User: The target is an XRE family transcriptional regulator, or possibly one domain of it, and the binder is a nanobody of 117 residues. What is this protein, and which part of it does the nanobody face?
Target sequence: MNKYVTQLLEAVRKKTGCDTSDAVRWLAEQAGVSERTAWYWKQQEKLRTATEKNLGRIAEKLKR
Starting nanobody sequence: EVQLVESGGGLVQPGGSLRLSCAASGGTFNIFRMGWFRQAPGKEREFVAAINPSSGRTAYADSVKGRFTISADNSKNTAYLQMNSLKPEDTAVYYCAKFDRDLRVDWGQGTLVTVSS

The predicted pose of the binder on its target:
Amino acid sequence: MNKYVTQLLEAVRKKTGCDTSDAVRWLAEQAGVSERTAWYWKQQEKLRTATEKNLGRIAEKLKR
Amino acid sequence: EVQLVESGGGLVQPGGSLRLSCAASGGTFNIFRMGWFRQAPGKEREFVAAINPSSGRTAYADSVKGRFTISADNSKNTAYLQMNSLKPEDTAVYYCAKFDRDLRVDWGQGTLVTVSS
Repeated sequence: MNKYVTQLLEAVRKKTGCDTSDAVRWLAEQAGVSERTAWYWKQQEKLRTATEKNLGRIAEKLKR
Repeated sequence: EVQLVESGGGLVQPGGSLRLSCAASGGTFNIFRMGWFRQAPGKEREFVAAINPSSGRTAYADSVKGRFTISADNSKNTAYLQMNSLKPEDTAVYYCAKFDRDLRVDWGQGTLVTVSS
């Protein structure tokens, strides 16, 4: 399990009260990828640097 | 700017019912979720129920499942929380929340619900 993606999804769930499916769907929309790709990211030990930067940009929305 | 107008709180006996309303005005095109959180004295604000207006998907805290029902009227940009079988532990200030797709949140003013004999 990717620790960063899991923590991001948990933050979405805690903030909004949504379940994991809704959080993954939201993440996919924000990243411009399919839901399958977002689920794939969750399963990976490491992500590409470009993906990590994109997720960092998305994570900043949780601080708003 | 989005504005939330809440109504429906009050005092009710255990086993009673109340219906909360939350009407959103302003920039409503970007609604991801609407729902309620509640805060009892001396406790942290906790999630109660929410609905994604576009899909109709709902979620509930375990403590309210089977007793509370959330719904939405998209033509009025309004969410409703039907609270049945109320218990003293449901006593709290109930805050409506609206989340846009960037997860920015707007909060209502809060509505007191008191469940007591």

Reply: XRE family regulators are DNA-binding proteins with a helix-turn-helix fold. The site here combines helix residues (Val12, Lys15, Thr16, Asp22, Arg25, Trp26, Glu29, Gln30, Lys61, Leu62) with loop residues (Gly17, Cys18, Asp19, Arg64). It therefore offers greasy patches, a small polar stretch around Thr16 to Cys18, and charges of both signs. Both chains are numbered sequentially as shown, not by an antibody scheme. Structures and outcomes alike are computed, not measured, so whether any mutant really binds is unknown. "The reference" means the best design so far, which at first is the starting nanobody.

User: Take Asn52 in CDR2. Asn52His replaces a small amide with a larger ring. What is the predicted verdict on Asn52His?

Reply: Detrimental, by prediction. In the reference, Asn52 makes only slight contact with the target's Asp22. The model finds no clear placement for His52, so no contact can be credited to it. A likely reason is that the bulkier ring does not settle well here. The starting nanobody stays the reference.

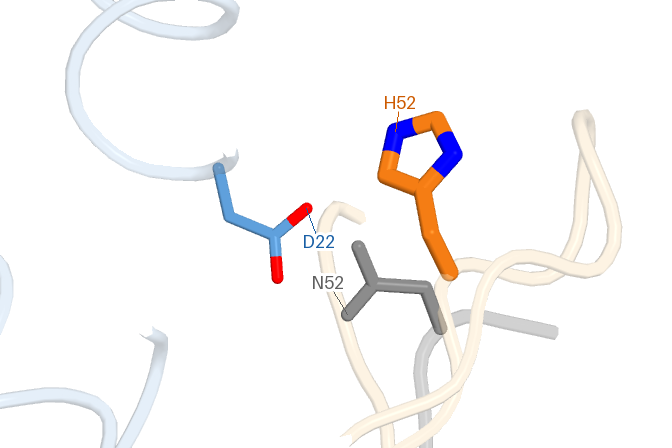
Close-up of Asn52His near the target's Asp22, with the old side chain in gray, the new one in orange and the target in blue. Dashes in these pictures mark polar contacts in a single prediction; the discussion ignores those that don't recur across predictions.

User: Arg33 in CDR1 is long and positively charged, and Arg33Ala cuts it back to a methyl group. Does the Arg33Ala mutant bind the target less well than the reference?

Reply: No, it is predicted to bind better. That is striking, because Arg33 has plenty to lose: its side chain hydrogen-bonds to the backbone of the target's Thr16, touches Cys18 and forms a salt bridge with Asp22. Ala33 has no lasting contact of its own, and the binder's Arg57 also loses a salt bridge with Asp19. In exchange, the neighboring Phe32 now rests against Thr16, Cys18 and Asp22. The small side chain probably leaves room for that aromatic ring. This mutant becomes the reference.

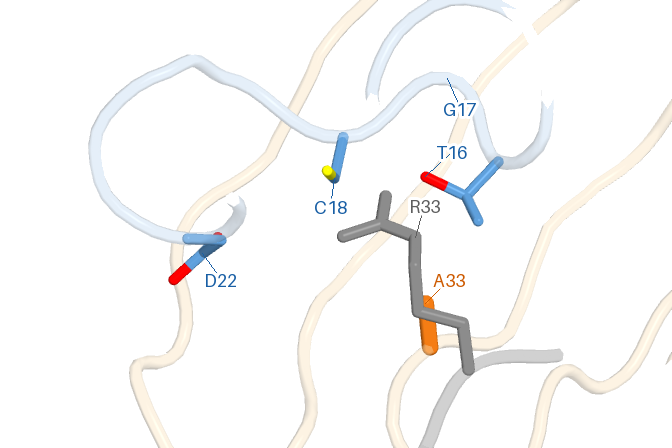
Close-up of Arg33Ala, with the target's Thr16, Gly17, Cys18 and Asp22 drawn.

User: With Ala33 in place, Asn52His can be tried again on the new reference. Would the Asn52His mutant be preferred over the reference for engaging the target?

Reply: No, the reference is predicted to bind better. Asn52 now hydrogen-bonds to the target's Asp22 and lies against it. His52 keeps the contact with Asp22 and adds Cys18, but the hydrogen bond is gone. Elsewhere, the binder's Phe32 lets go of Asp22 and Leu103 lets go of Leu62. The lost hydrogen bond may be part of the cost. The reference is unchanged.

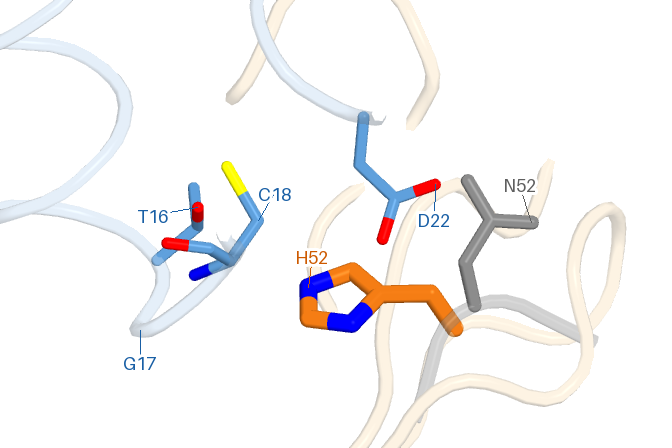
Close-up of Asn52His on the Ala33 background, with the target's Thr16, Gly17, Cys18 and Asp22 drawn.

User: Arg101 sits in CDR3, and Arg101Glu reverses its charge. Does Arg101Glu leave the predicted binding affinity intact?

Reply: No, predicted affinity drops. The backbone of residue 101 hydrogen-bonds to the target's Trp26 and Gln30, and Glu101 keeps both bonds. What changes is the side chain, which now places a negative charge close to the target's own negative Glu29. Leu103 gains contact with Thr16, but that does not rescue the mutant. Repulsion between like charges is the likely reason. The reference stays as it was.

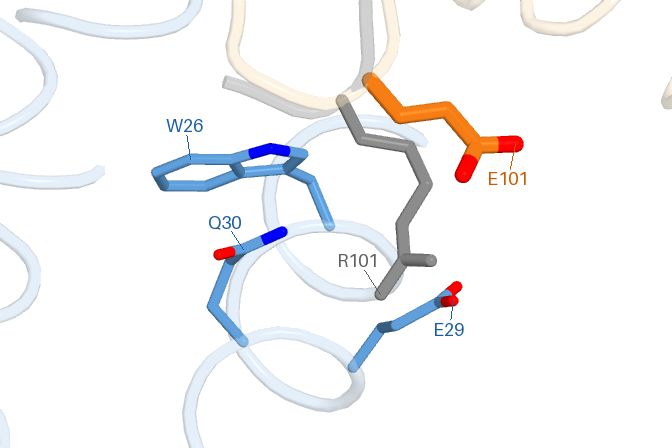
Close-up of Arg101Glu, with the target's Trp26, Glu29 and Gln30 drawn.

User: Phe99, also in CDR3, is aromatic. Phe99Leu keeps the position greasy but makes it smaller and removes the ring. What is the predicted verdict on Phe99Leu?

Reply: Strongly detrimental, by prediction. Phe99 lies against the target's Lys15 and Thr16, whereas Leu99 has no placement the model is sure of. Leucine probably cannot fill the space that the phenylalanine ring occupies. The reference is kept.

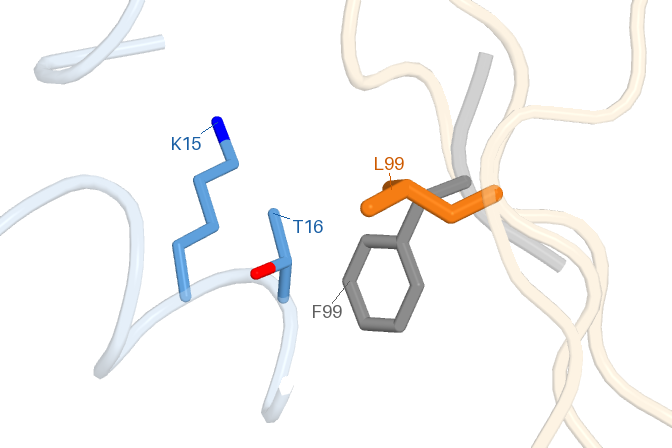
Close-up of Phe99Leu, with the target's Lys15 and Thr16 drawn.

User: Back in CDR1, Phe32Trp exchanges one aromatic side chain for a larger one. Does the Phe32Trp mutant bind the target less well than the reference?

Reply: No, it is predicted to bind better. Trp32 touches the same four target residues as Phe32 did: Thr16, Cys18, Asp22 and Trp26. Around it, Leu103 gains Thr16 but gives up its side-chain contact with Lys15, and Asn52 loses its hydrogen bond to Asp22. The larger aromatic surface probably covers the same patch more fully. This mutant becomes the reference.

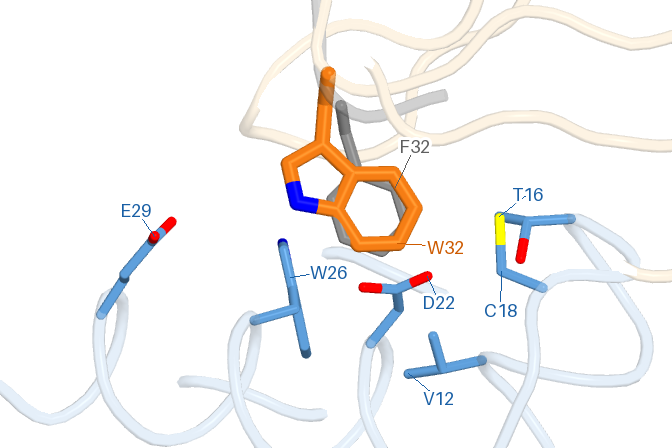
Close-up of Phe32Trp, with the target's Val12, Thr16, Cys18, Asp22, Trp26 and Glu29 drawn.

User: Ala50 is in CDR2, and Ala50Leu makes it larger and greasier. Would the Ala50Leu mutant be preferred over the reference for engaging the target?

Reply: No; neither is predicted to bind better. Ala50 only grazes the target's Thr16, Gly17 and Cys18, while Leu50 sits firmly against Thr16 and Cys18. The binder's framework residue Phe47 gains contact with Thr16 as well. The contacts do not explain why this brings no predicted gain. The reference does not change.

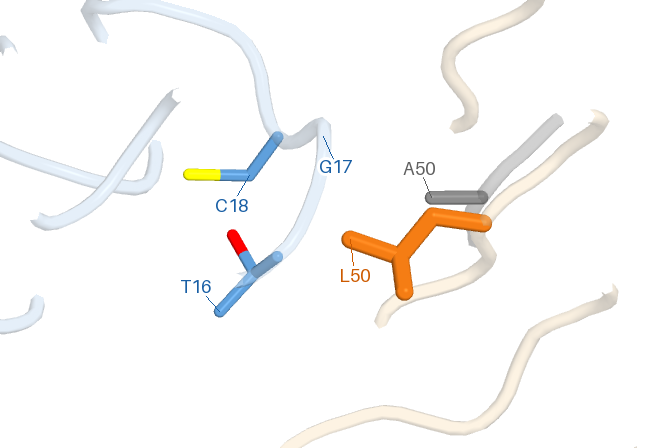
Close-up of Ala50Leu, with the target's Thr16, Gly17 and Cys18 drawn.

User: Phe29Ser, in CDR1, trades a large greasy side chain for a small polar one. Does Phe29Ser leave the predicted binding affinity intact?

Reply: Yes, predicted affinity is essentially intact. Neither Phe29 nor Ser29 makes a lasting contact with the target, which probably explains why even this large change in character matters so little. The reference remains in place.

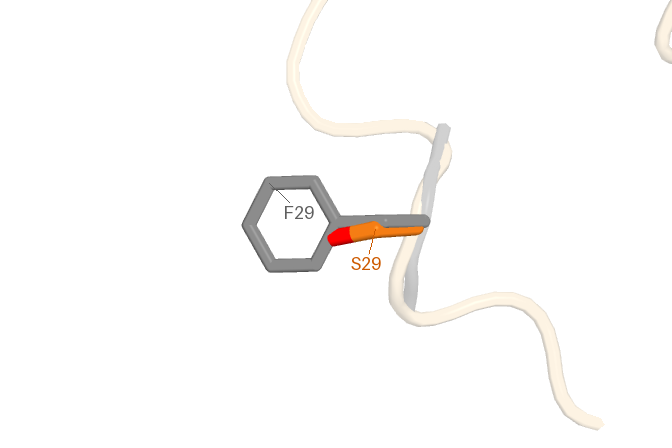
Close-up of Phe29Ser, with no target residue near enough to be drawn.

User: Ile31 lies in the same loop. Ile31Thr makes it more polar at a similar size. What is the predicted verdict on Ile31Thr?

Reply: Neutral, by prediction. Neither the isoleucine nor the threonine holds on to any target residue, so the interface probably has little stake in this side chain. The reference carries on.

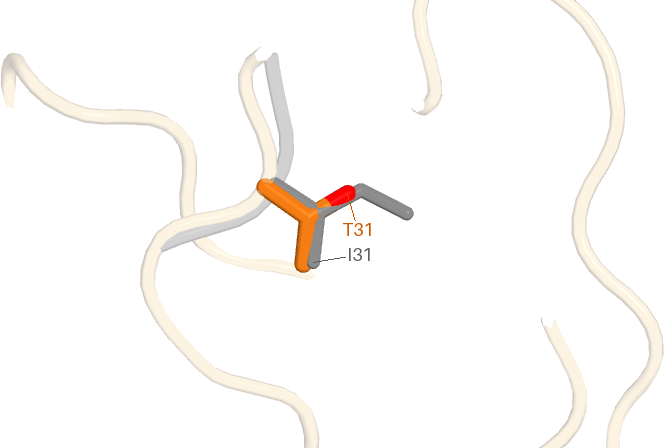
Close-up of Ile31Thr, with no target residue near enough to be drawn.

User: Leu103 is in CDR3, and Leu103Val keeps it greasy but slightly smaller. Does the Leu103Val mutant bind the target less well than the reference?

Reply: Yes, far less well in the prediction. Leu103 touches the target's Val12, Thr16, Trp26 and Leu62, and its backbone hydrogen-bonds to Lys15. Val103 cannot be placed with confidence, so none of these contacts can be counted on. The shorter side chain probably reaches too little of this greasy patch. The reference holds.

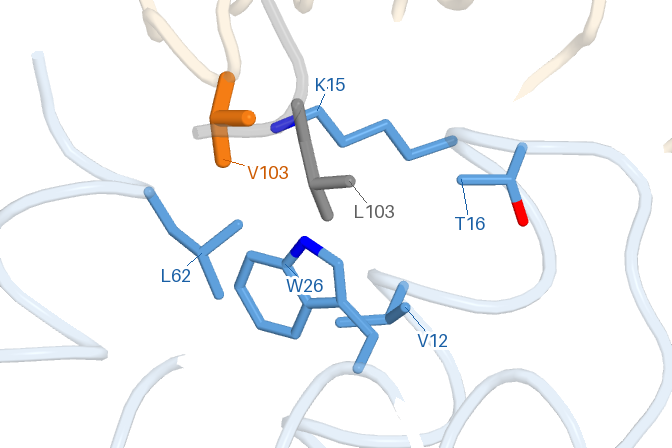
Close-up of Leu103Val, with the target's Val12, Lys15, Thr16, Trp26 and Leu62 drawn.

User: Now a triple mutant: Phe29Ser in CDR1 together with Ala50Leu and Asn52His in CDR2. Would it be preferred over the reference for engaging the target?

Reply: Yes, it is predicted to bind better. Ser29, like Phe29, stays clear of the target. Leu50 again presses on Thr16 and Cys18, which Ala50 only grazed. Asn52 touched Asp22 and hydrogen-bonded to Arg25; His52 hydrogen-bonds to Asp22 and touches it too. Some contacts are lost: Trp32 leaves Asp22, Ser55 loses a hydrogen bond to Asp22, and Arg57 swaps Ser21 for Arg25. Because the three mutations arrive together, the gain cannot be assigned to any one of them. The triple mutant becomes the reference.

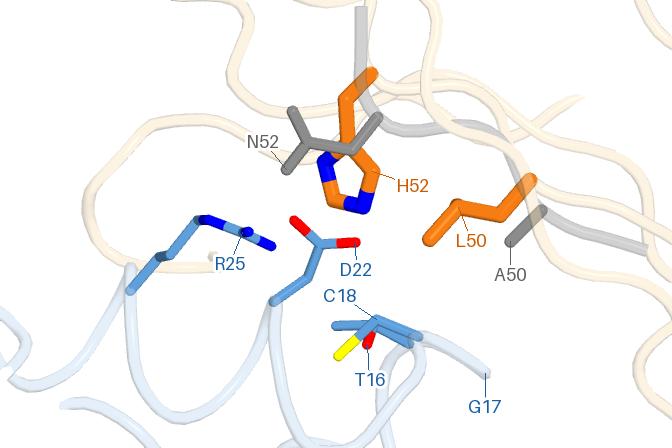
Close-up of Ala50Leu and Asn52His from the triple mutant, with the target's Thr16, Gly17, Cys18, Asp22 and Arg25 drawn.

User: Leu50Ala reverts just one of those three, leaving Ser29 and His52 in place. Does Leu50Ala leave the predicted binding affinity intact?

Reply: No, predicted affinity drops sharply. Leu50 covers the target's Thr16 and Cys18, whereas Ala50 only brushes Thr16. His52 also loses its hydrogen bond to Asp22. Arg57 gains a salt bridge with Asp19 while leaving Arg25, but this does not make up the difference. On this background the larger greasy side chain is clearly favored, probably for the surface it covers, although the same exchange was neutral before His52 and Ser29 were present. The reference keeps Leu50.

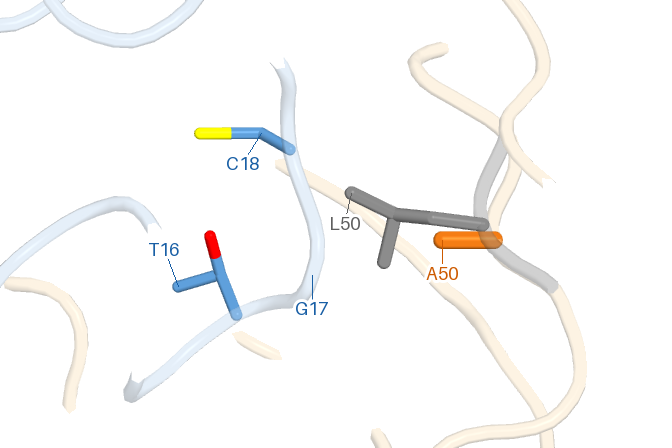
Close-up of Leu50Ala, with the target's Thr16, Gly17 and Cys18 drawn.

User: Since the reference has changed, Ile31Thr can be asked about again. What is the predicted verdict on Ile31Thr here?

Reply: Neutral, by prediction, just as on the earlier background. Residue 31 has no lasting target contact before or after the change, which fits a side chain that plays little part in the interface. The reference is the same as before.

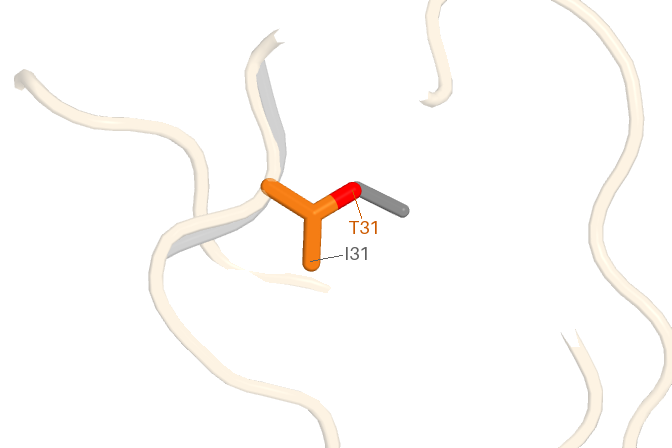
Close-up of Ile31Thr on the newer background, with no target residue near enough to be drawn.

User: Phe99Trp goes the other way from leucine: it keeps an aromatic side chain but enlarges it. Does the Phe99Trp mutant bind the target less well than the reference?

Reply: Yes, far less well in the prediction. Phe99 touches the target's Lys15 and Thr16. Trp99 still touches Thr16 and its side chain hydrogen-bonds to the backbone of Lys15, while Leu103 gains contact with Lys15. On contacts alone this looks like a fair trade, so they do not explain the result. Tryptophan may simply be too large for the space. The reference retains Phe99.

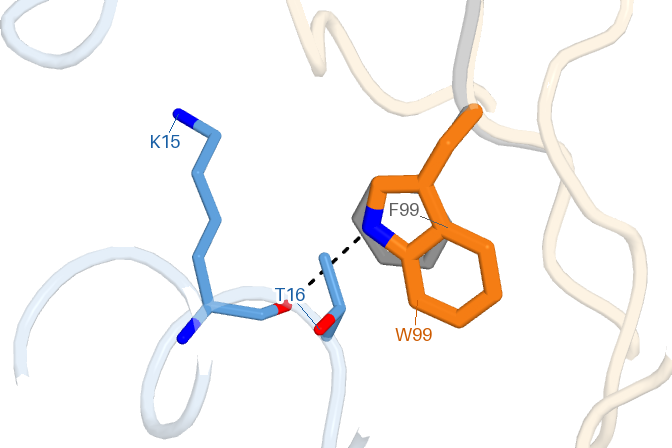
Close-up of Phe99Trp, with the target's Lys15 and Thr16 drawn.

User: And Phe99Leu, asked again on this reference? Would that mutant be preferred for engaging the target?

Reply: No, the reference is predicted to bind far better. Phe99 rests on the target's Lys15 and Thr16, and once more the model cannot settle Leu99 anywhere definite. With leucine smaller and tryptophan larger, both results fit a space suited to phenylalanine's size. The reference stands.

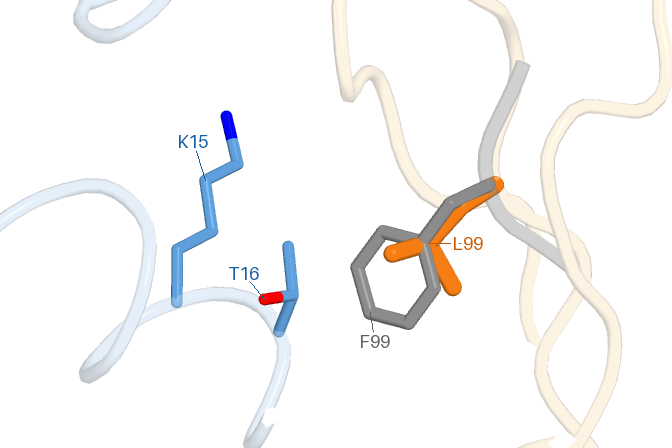
Close-up of Phe99Leu on the newer background, with the target's Lys15 and Thr16 drawn.

User: Ala59 is in CDR2, and Ala59Tyr adds a large aromatic side chain. Does Ala59Tyr leave the predicted binding affinity intact?

Reply: No, predicted affinity drops. Ala59 only skims the target's Gly17, Cys18 and Asp19. Tyr59 makes fuller contact with Cys18, Asp19 and Asp22, yet Arg57 loses its contact with Asp22. The added bulk may be disturbing its neighbor, so new contact is not automatically a gain. The reference keeps Ala59.

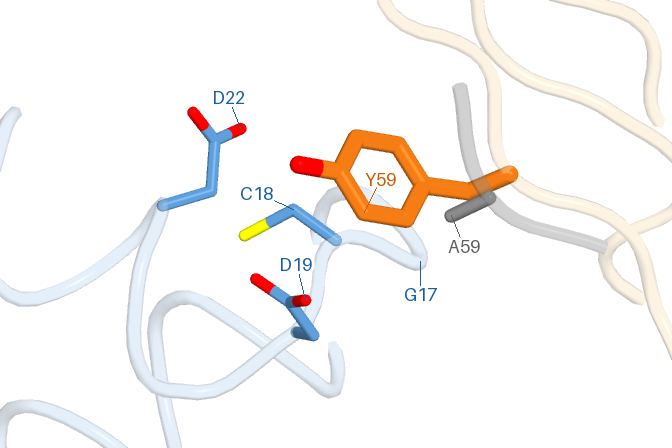
Close-up of Ala59Tyr, with the target's Gly17, Cys18, Asp19 and Asp22 drawn.

User: Next door, Thr58Tyr makes a similar jump in size. What is the predicted verdict on Thr58Tyr?

Reply: Neutral, by prediction. Thr58 has only a faint contact with the target's Asp19, and Tyr58 has the same. The added ring apparently finds nothing new to hold, which would account for the unchanged outcome. The reference is not replaced.

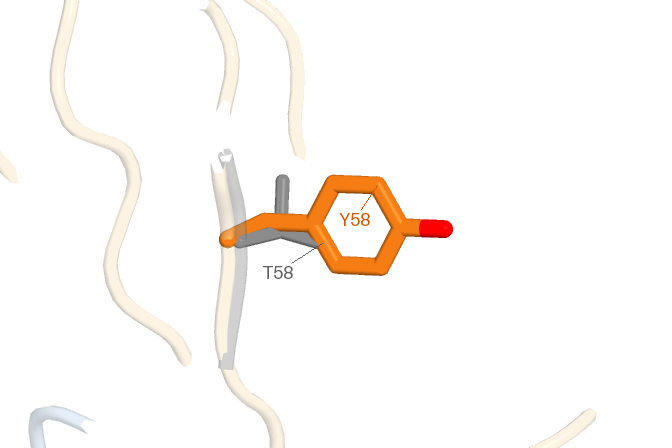
Close-up of Thr58Tyr, with no target residue near enough to be drawn.

User: Which mutant is the overall best, and how does it compare with the starting nanobody?

Reply: It is the triple mutant built on the two earlier gains, so it carries Phe29Ser, Phe32Trp, Arg33Ala, Ala50Leu and Asn52His. It is predicted to bind far better than the starting nanobody, and the model is confident of its interface.
Final nanobody sequence: EVQLVESGGGLVQPGGSLRLSCAASGGTSNIWAMGWFRQAPGKEREFVALIHPSSGRTAYADSVKGRFTISADNSKNTAYLQMNSLKPEDTAVYYCAKFDRDLRVDWGQGTLVTVSS

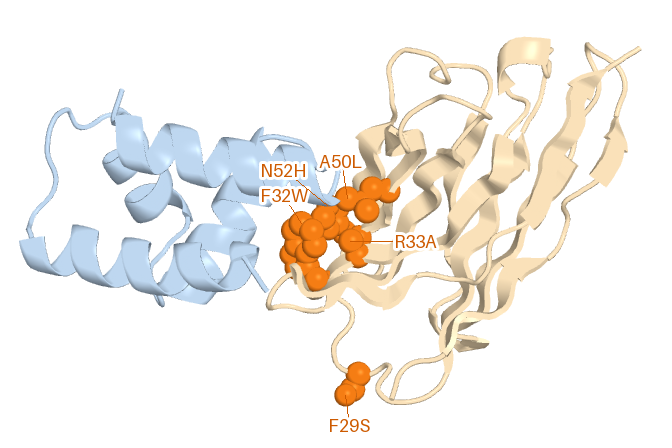
The whole final complex, with the target in pale blue, the binder in pale orange and the side chains that differ from the start as orange spheres.

User: What does this target want from a binder?

Reply: The predictions favor a greasy, closely fitted core. In CDR3, position 103 wants leucine, which reaches the target's Val12, Thr16, Trp26 and Leu62; even valine costs a great deal. Position 99 wants phenylalanine against Lys15 and Thr16, since both leucine and tryptophan fare far worse. In CDR1, tryptophan is favored over phenylalanine at position 32, beside a small alanine at 33 rather than arginine.

In CDR2, leucine at position 50 is strongly favored over alanine once His52 and Ser29 are present, but not before. Histidine at 52 is predicted to hurt when introduced alone on two earlier backgrounds, so it is best considered only as part of that combination. Its own share of the gain remains unknown.

Charge should complement the target. Arg101 suits the negative Glu29, and glutamate there is disfavored. In the final model, Arg57 pairs with Asp22 and Asp102 pairs with Lys61. Both look worth keeping, though neither was tested by mutation. Arg104 lies close to the target's Arg64, a like-charge pairing that is also untested.

What to avoid is bulk at position 59, where tyrosine gains contacts yet is predicted to bind less well. Positions 29, 31 and 58 tolerate the changes tried, so they offer freedom but little predicted gain. The broader lesson is that fit and context count for more than the number of contacts: losing Arg33's bonds is predicted to help, while adding contacts through Tyr59 is not.